# Fitting a nanobody to a staphylococcal MerR regulator

The surface covered by this binder is formed by two stretches of a MerR family transcriptional regulator from Staphylococcus. One is mostly helical and displays arginine, threonine, histidine and tyrosine. The other runs from one helix through a short loop into the next, offering an arginine, several glutamates and leucines.

Target sequence: MKQQFNPKDIANITGVSTRTLHYYHEIGLLIPNQVYEQGYRSYNMENLIKLQHILFLRALELTLEEIKQYFESTINEKIKYSVHVMKLF

The binder is a 126-residue nanobody (VHH).

Starting sequence: QVQLQESGGGLVAAGGSLRLSCAASGNIRGRLAMGWYRQAPGKERELVASITYGGSADYADSVKGRFTISRDNAKNTVYLAMASLKPEDTAVYYCAAARESGRVTFEYFEAAVHYWGQGTQVTVSS

Predicted complex (target, then binder):
Amino acid sequence: MKQQFNPKDIANITGVSTRTLHYYHEIGLLIPNQVYEQGYRSYNMENLIKLQHILFLRALELTLEEIKQYFESTINEKIKYSVHVMKLF
Amino acid sequence: QVQLQESGGGLVAAGGSLRLSCAASGNIRGRLAMGWYRQAPGKERELVASITYGGSADYADSVKGRFTISRDNAKNTVYLAMASLKPEDTAVYYCAAARESGRVTFEYFEAAVHYWGQGTQVTVSS
């Protein structure tokens, strides 16, 4: 199993553009596992799992601000928030 | 669900003008930033114009001075007036919309998009 992914790998797996990945990094929403000299980004499996979670929340029409708030909340708050969002659908 | 419906595409001679419309309908929650993308055959989809709910517009360099984006918030409708059309403008044009909860910039508009239209063909003959 591949342990490290470049932005192109992530884009191919998820459909998210490399520009969007760059933006998620800039706003602190998804921080790559490692950033090498010259700015190359490397993502790990944990990053990919979080990205998939972000995309799920986007599909539920959350804004990026709402998603940042979701990840900053406690586990109990996350559970309540997820139940609330699911009831909207 | 929010639906975006484009209209106004077609065939036009080079140098001509065309006006695209996109109406948002359904359960619209909050304010929408809206924009127009295009995708020519064999090319990546590109943002050509965006407009905030408050009316602030931005454009790709390739269309500045020729295209004008506007909106009617009462109708949840965005327009793209295209003038001085060139064969290079031939593409499928897609309406896109994003719920605003902060600034939605032209550079990162795609990251904020929640809704996409089905597209309308614009063909500019030489």
């Amino acid at each position: 199993m591949k342990q490290q992914f470049n932005p192109k790998d992530i884009a191919n797996i998820t459909g998210v553009s490399t520009r969007t990945l760059h933006y998620y990094h800039e706003i602190g929403l998804l921080i790559p596992n490692q950033v090498y000299e010259q700015g190359y980004r490397s993502y790990n499996m944990e990053n990919l799992i979080k990205l998939q979670h972000i995309l799920f929340l986007r599909a539920l029409e959350l804004t990026l601000e709402e998603i940042k708030q979701y990840f900053e909340s406690t586990i109990n708050e996350k559970i309540k928030y997820s139940v609330h969002v699911m009831k909207l659908f | 669900q929010v639906q975006l419906q484009e209209s106004g595409g077609g065939l036009v001679a080079a140098g001509g003008s065309l006006r695209l419309s996109c109406a948002a309908s359904g359960n619209i929650r909050g304010r929408l930033a809206m924009g127009w993308y295009r995708q020519a055959p064999g090319k990546e989809r590109e943002l050509v114009a965006s407009i905030t709910y408050g009316g602030s517009a931005d454009y790709a360099d390739s269309v500045k001075g020729r295209f004008t984006i506007s909106r009617d918030n009462a109708k949840n409708t965005v327009y793209l007036a295209m003038a001085s059309l060139k064969p290079e403008d031939t593409a499928v044009y897609y309406c896109a919309a994003a719920r605003e909860s902060g600034r939605v910039t032209f550079e990162y508009f795609e990251a904020a998009v929640h809704y996409w239209g089905q597209g309308t063909q614009v063909t500019v003959s030489s």

Residues are numbered sequentially along each chain, without an antibody numbering scheme. At the start, the binder's third hypervariable loop, CDR3, supplies most of the interface, with help from Arg29 in CDR1. Every structure and binding outcome here is a computational estimate, and none has been measured.

## Design 1: Y108W+A112L

In the binder's CDR3, Tyr108 lies against target Arg19 and Tyr23 and hydrogen-bonds to Glu26, while Ala112 bonds through its backbone to target Arg58. Substituting both brings a predicted affinity gain over the start, making this the best design so far.

Trp108 trades the Glu26 bond for packing against target His22. Leu112 keeps the backbone bond and reaches target Leu64. Burying more nonpolar surface probably helps, though the credit cannot be divided.

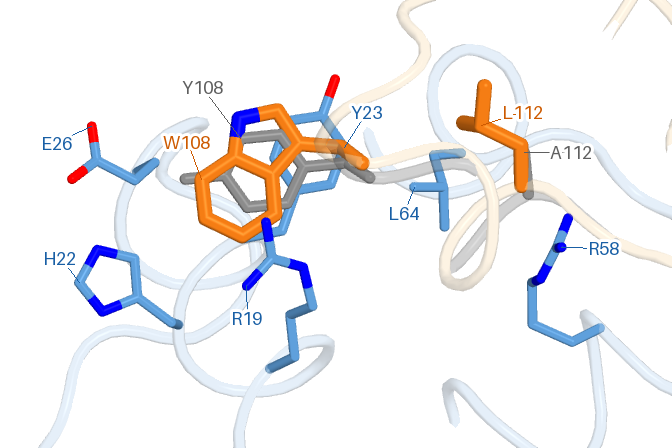
Y108W+A112L near target Arg19, His22, Tyr23 and Leu64, with old side chains gray, new ones orange and target residues blue. In every panel, a dashed line is a polar contact in that particular model; only those that persist from model to model count as bonds in the text.

## Design 2: R99K+L112M

Binder Arg99, in CDR3, forms a salt bridge with target Glu66, rests on Thr63 and bonds to the Glu61 backbone. Leu112 touches target Leu64. With R99K+L112M, the binder is predicted to grip far worse than the best design so far.

No reliable bound arrangement emerges. Lysine keeps the charge but lacks arginine's spread of hydrogen-bond donors, and methionine is more flexible than leucine. Either could matter.

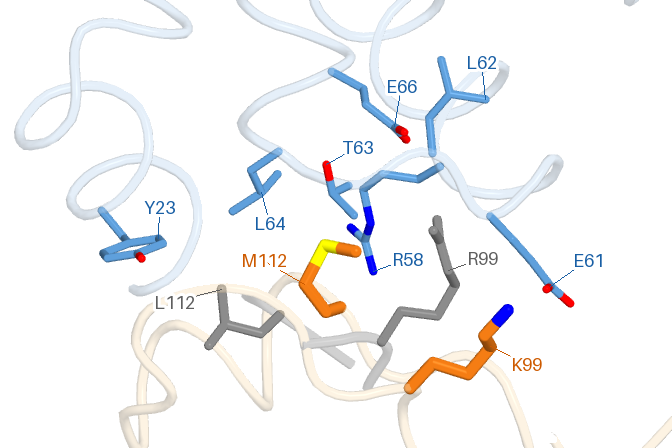
R99K+L112M with target Arg58, Glu61, Thr63, Leu64 and Glu66.

## Design 3: W108L+E110M

Binder Trp108 covers target Arg19, His22 and Tyr23, and nearby Glu110 hydrogen-bonds to target Ser17. The modelled grip of the W108L+E110M variant loosens sharply.

Its placement is uncertain. Losing the aromatic face, the hydrogen bond or both could be responsible.

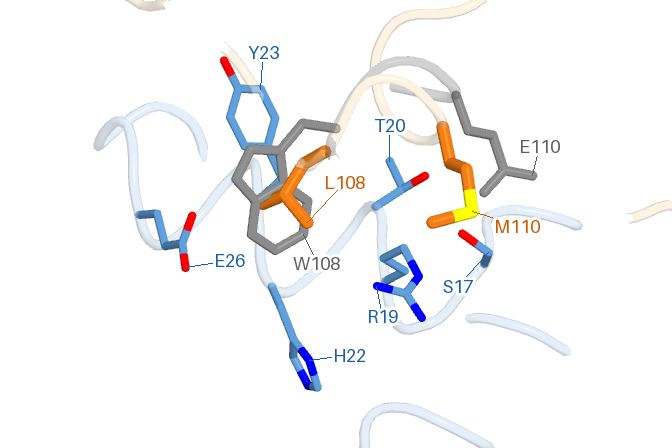
W108L+E110M with target Ser17, Arg19, His22 and Tyr23.

## Design 4: L112K

Binder Leu112 meets target Leu64 with its side chain and Arg58 with its backbone. The computed outcome of L112K is a large loss of binding.

The new contacts cannot be read with confidence, but the loss belongs to this substitution alone. A positive charge is probably unwelcome between the target's nonpolar leucine and positive arginine.

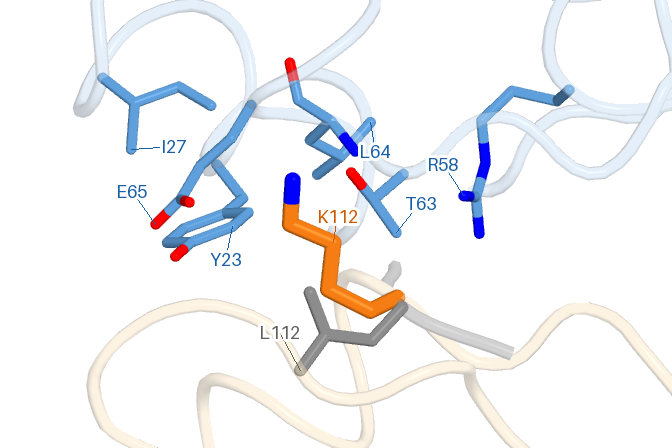
L112K laid onto the earlier design's pose, near target Tyr23, Arg58 and Leu64.

## Design 5: V113T+Y115F

Toward the end of CDR3, binder Val113 makes a backbone bond to target Arg58, and Tyr115 both touches and hydrogen-bonds to target Glu61. Next to the best design so far, V113T+Y115F is expected to bind far worse.

The variant has no dependable docking position. Phenylalanine lacks the hydroxyl that can bond to a carboxylate, and threonine adds polarity that might disturb the loop.

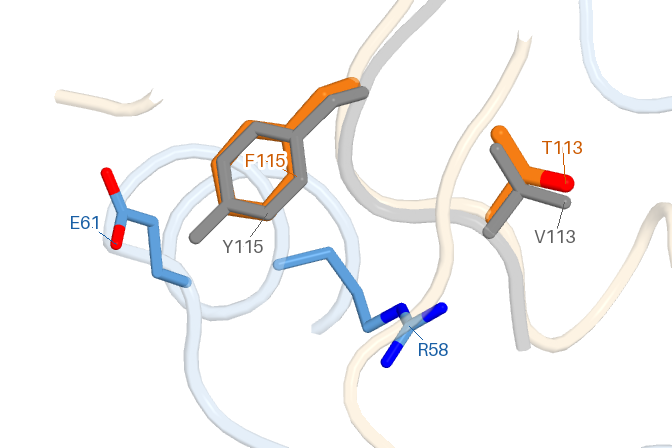
V113T+Y115F with target Arg58 and Glu61.

## Design 6: S101N+G102I

Early in CDR3, binder Ser101 sits against target Thr63 and hydrogen-bonds to it, while Gly102 grazes target Glu65. For S101N+G102I, predicted binding is much weaker than that of the best design so far.

The complex is too uncertain to interpret. Both substitutions add bulk, and isoleucine restricts the backbone, so crowding or a changed loop shape is plausible.

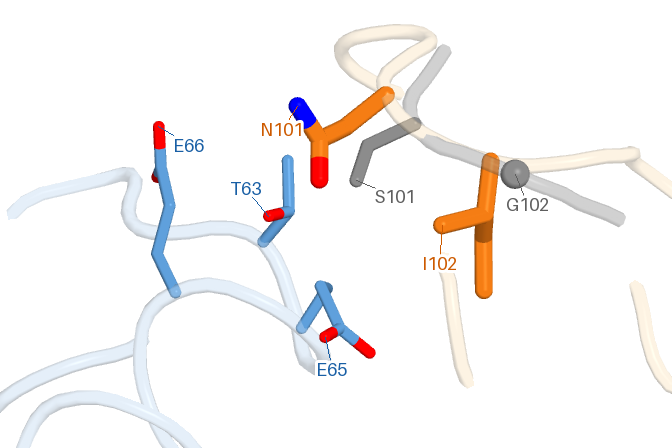
S101N+G102I with target Thr63, Glu65 and Glu66.

## Design 7: A111T

Binder Ala111, in CDR3, nestles against target Thr20 and Tyr23, its backbone bonded to Arg58. The prediction flags A111T as an affinity loss.

Thr111 keeps the Tyr23 and Arg58 contacts but leaves Thr20, and binder Glu110 loses its bond to target Ser17. The space seems to suit a methyl group better than a branched side chain.

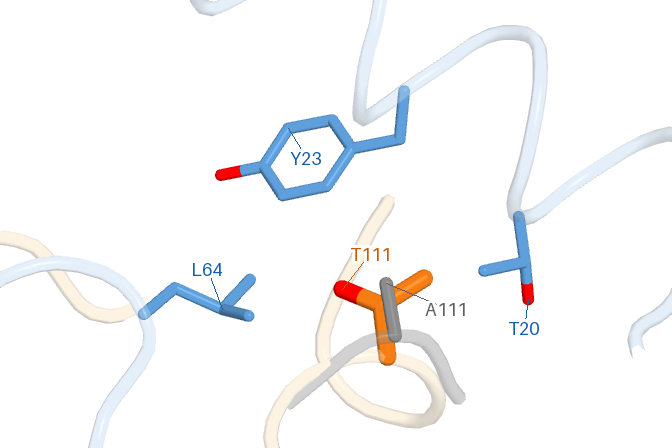
A111T with target Thr20, Tyr23 and Leu64.

## Design 8: E107G+W108M

The backbone of binder Glu107 bonds to target Arg19, and Trp108 lies across target Arg19, His22 and Tyr23. With E107G+W108M, the binder is modelled as gripping far worse.

No trustworthy pose results. Glycine may make CDR3 too mobile, and methionine, like leucine in design 3, offers no flat ring to the target helix.

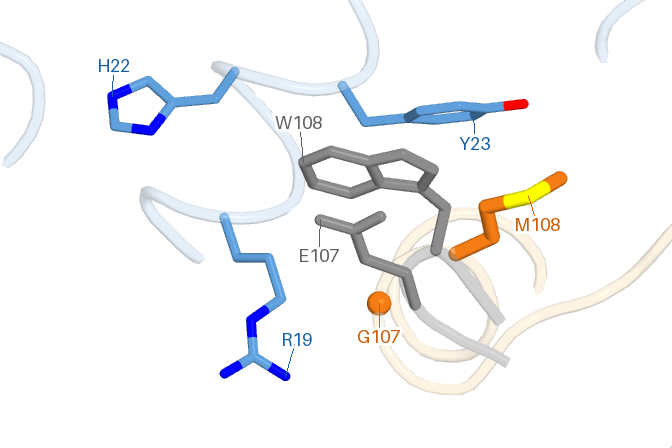
E107G+W108M with target Arg19, His22 and Tyr23.

## Design 9: E110Q+L112E

Binder Glu110 bonds to target Ser17, while Leu112 contacts target Arg58 and Leu64. The predicted grip of the E110Q+L112E variant loosens greatly.

Where it would sit is unclear. Glutamine can still hydrogen-bond, so suspicion falls on the charge placed beside target Leu64, as with L112K, although E110Q may contribute.

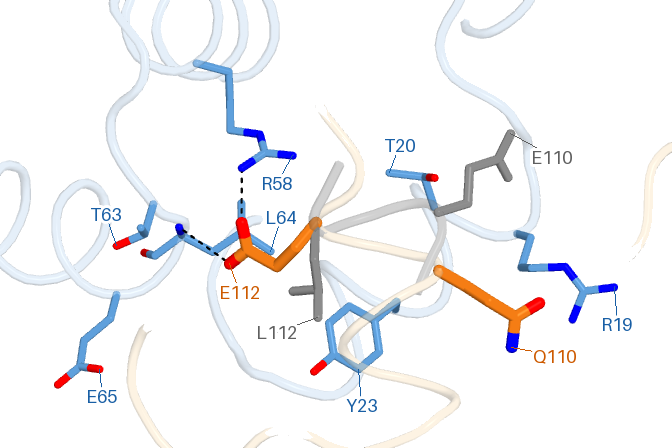
E110Q+L112E with target Arg19, Thr20, Arg58 and Leu64.

## Design 10: R99W+V113A

Binder Arg99 engages target Glu61, Thr63 and Glu66, and the Val113 backbone holds target Arg58. The expected outcome of R99W+V113A is a large loss of binding.

The model settles on no convincing complex. Tryptophan cannot form the salt bridge, and alanine may give the loop less support than valine.

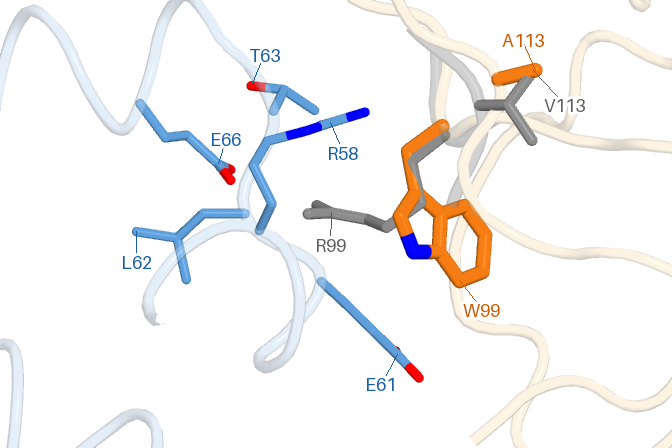
R99W+V113A laid onto the earlier design's pose, near target Arg58, Glu61, Thr63 and Glu66.

## Design 11: S101H

Binder Ser101, which touches and hydrogen-bonds to target Thr63, now changes alone. Next to the best design so far, S101H is predicted to bind worse.

The histidine's contacts remain uncertain. Together with design 6, the result suggests limited room beside target Thr63.

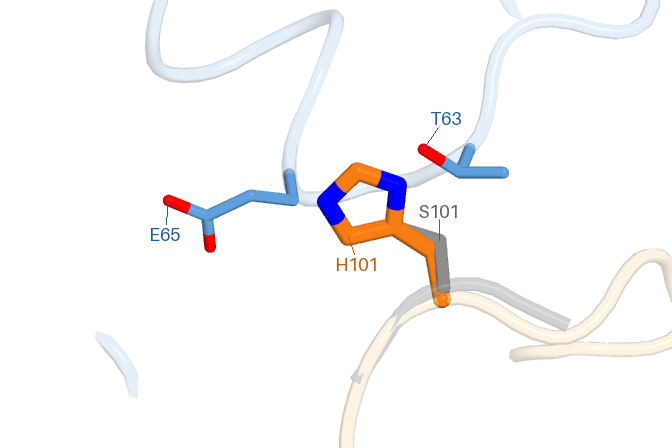
S101H with target Thr63 and Glu65.

## Design 12: T105P

Binder Thr105, midway along CDR3, has no lasting contact with the target. For T105P, computed binding is stronger than that of the best design so far, and the substitution is carried forward with Y108W+A112L.

Pro105 only brushes target Tyr23, while binder Arg99 gains packing against target Glu61. So little direct contact suggests an indirect effect: proline's ring may hold the loop in a shape suited to the site.

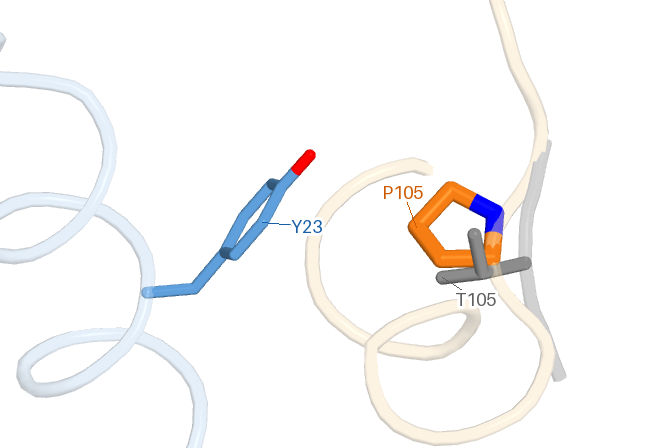
T105P beside target Tyr23.

## Design 13: F106L+W108Y

Binder Phe106 has no consistent partner on the target, whereas Trp108 rests on target Arg19, His22 and Tyr23. F106L+W108Y is flagged as a predicted affinity loss.

Leu106 likewise finds no partner. Tyr108 keeps the ring's packing, extends it to target Glu26 and hydrogen-bonds to His22 and Glu26, while binder Val104 reaches target Tyr23. However, binder Ser101 and Glu107 lose their bonds to target Thr63 and Arg19, respectively, and Ala111 leaves target Tyr23. Losses along the loop may outweigh the local gains.

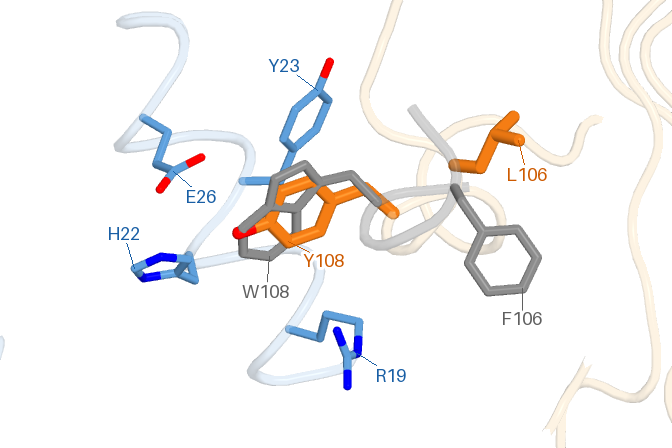
F106L+W108Y with target Arg19, His22, Tyr23 and Glu26.

## Design 14: A111Y+L112F

Binder Ala111 fits against target Thr20 and Tyr23, Leu112 touches target Leu64, and both backbones bond to target Arg58. With A111Y+L112F, the binder is expected to grip far worse.

It cannot be placed reliably. Adjacent aromatic rings probably overfill the space, consistent with the cost of even threonine at position 111.

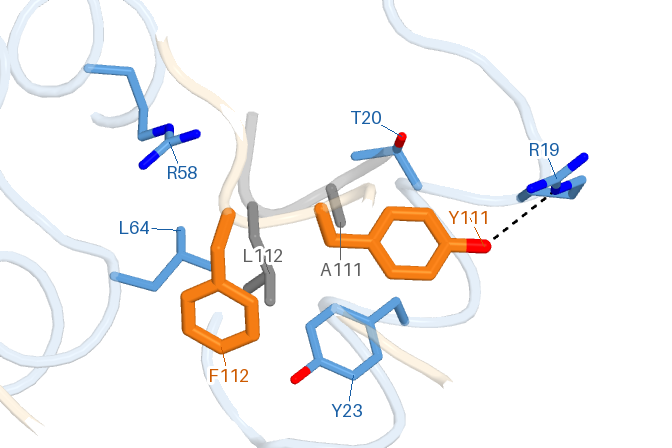
A111Y+L112F with target Thr20, Tyr23, Arg58 and Leu64.

## Design 15: R29F+W108Y

Binder Arg29, in CDR1, forms a salt bridge with target Glu61, and Trp108 covers target Arg19, His22 and Tyr23. The modelled grip of the R29F+W108Y variant tightens, making it the best design so far, with Pro105 and Leu112 retained.

Phe29 makes no persistent target contact. Tyr108 lies on target Arg19 and Tyr23 and hydrogen-bonds to His22, while binder Glu107 loses its backbone bond to target Arg19. These contacts do not explain the gain. W108Y also appears in design 13, so the accompanying substitution seems to matter.

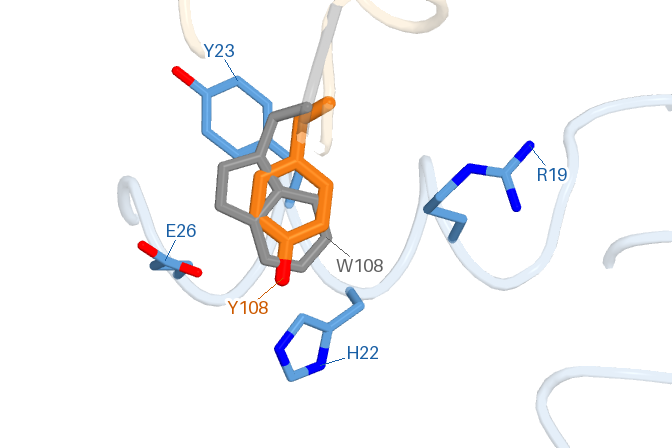
W108Y with target Arg19, His22, Tyr23 and Glu26.

## Design 16: G102N+Y115I

Binder Gly102 now has no regular target contact, while Tyr115 leans on target Glu61 and hydrogen-bonds to it. The predicted outcome of G102N+Y115I is a large loss of binding.

Asn102 finds no steady partner, and Ile115 scarcely reaches Glu61. Binder Val104 replaces Pro105 against target Tyr23, and binder His114 comes away from target Thr63. Losing the tyrosine's hydrogen bond would fit design 5 too, though neither design isolates it.

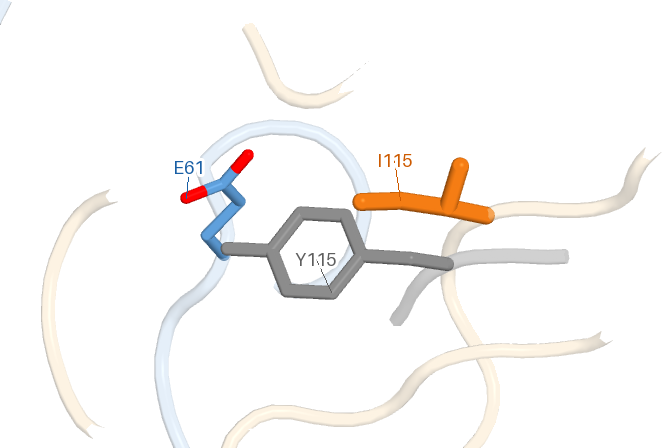
Y115I beside target Glu61.

## Design 17: L112D+H114N

Binder Leu112 contacts target Arg58 and Leu64. Nearby His114 lies against target Arg58, Glu61 and Thr63, hydrogen-bonding to Arg58 and the backbones of Glu61 and Leu62. For L112D+H114N, computed binding is far weaker than that of the best design so far.

No credible binding geometry appears. Aspartate again puts charge in a nonpolar spot, and asparagine probably cannot reproduce the histidine ring's network.

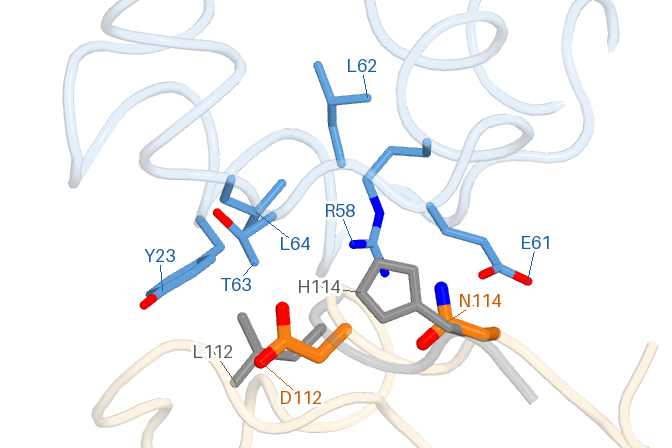
L112D+H114N with target Arg58, Glu61, Leu62, Thr63 and Leu64.

## Design 18: R99V+E107D

Binder Arg99 pairs with target Glu66, touches Thr63 and bonds to the Glu61 backbone, while Glu107 just skims target Arg19. Next to the best design so far, R99V+E107D is predicted to bind far worse.

Asp107 makes a backbone bond to target Arg19, but Val99 keeps only the Thr63 contact, and binder His114 loses its bond to the target's Glu61 backbone. Removing arginine's polar contacts is the likelier cause.

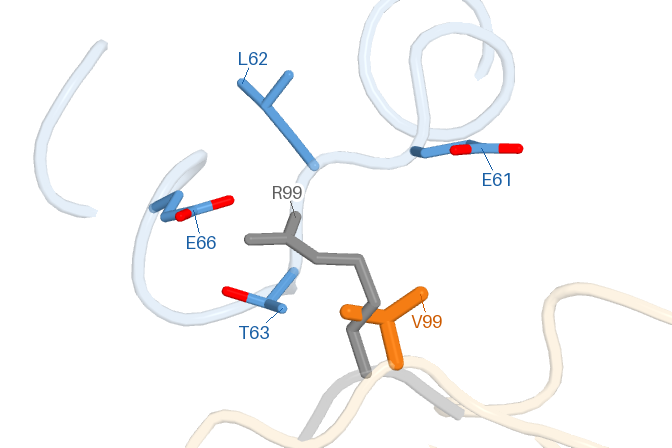
R99V with target Glu61, Leu62, Thr63 and Glu66.

## The resulting binder: R29F+T105P+A112L

Design 15 is the best overall. Position 108 has returned to tyrosine, leaving R29F+T105P+A112L as the net change. Its predicted binding is far better than that of the start, and its modelled interface is moderately confident.

Final sequence: QVQLQESGGGLVAAGGSLRLSCAASGNIFGRLAMGWYRQAPGKERELVASITYGGSADYADSVKGRFTISRDNAKNTVYLAMASLKPEDTAVYYCAAARESGRVPFEYFEALVHYWGQGTQVTVSS

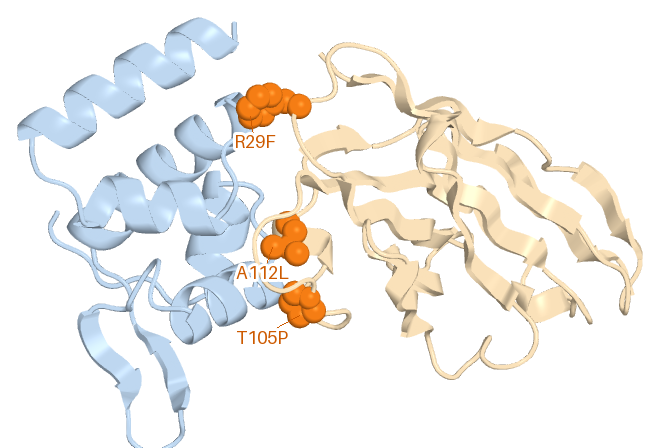
The whole final complex, with the target pale blue, the binder pale orange and side chains that differ from the start as orange spheres.

## What this target wants from a binder

The predictions favor a CDR3 whose backbone at positions 111 to 113 hydrogen-bonds to target Arg58. Along that stretch, they prefer a small Ala111 against target Thr20 and a nonpolar Leu112 against target Leu64. Binder Arg99, His114 and Tyr115 supply charge and hydrogen bonds to the target surface around Glu61 and Glu66. Every design replacing one of them fares much worse, although always with a second substitution present.

The target helix bearing Arg19 and Tyr23 appears to want an aromatic ring at binder position 108, with no clear choice between tyrosine and tryptophan. The predictions also favor a small serine at 101 and proline at 105, while the salt bridge from binder Arg29 appears dispensable.

The clearest things to avoid, each seen in a single substitution, are lysine at 112, threonine at 111 and histidine at 101. Paired substitutions extend that caution to acidic residues at 112, bulky rings at 111 and 112, and nonaromatic side chains at 108.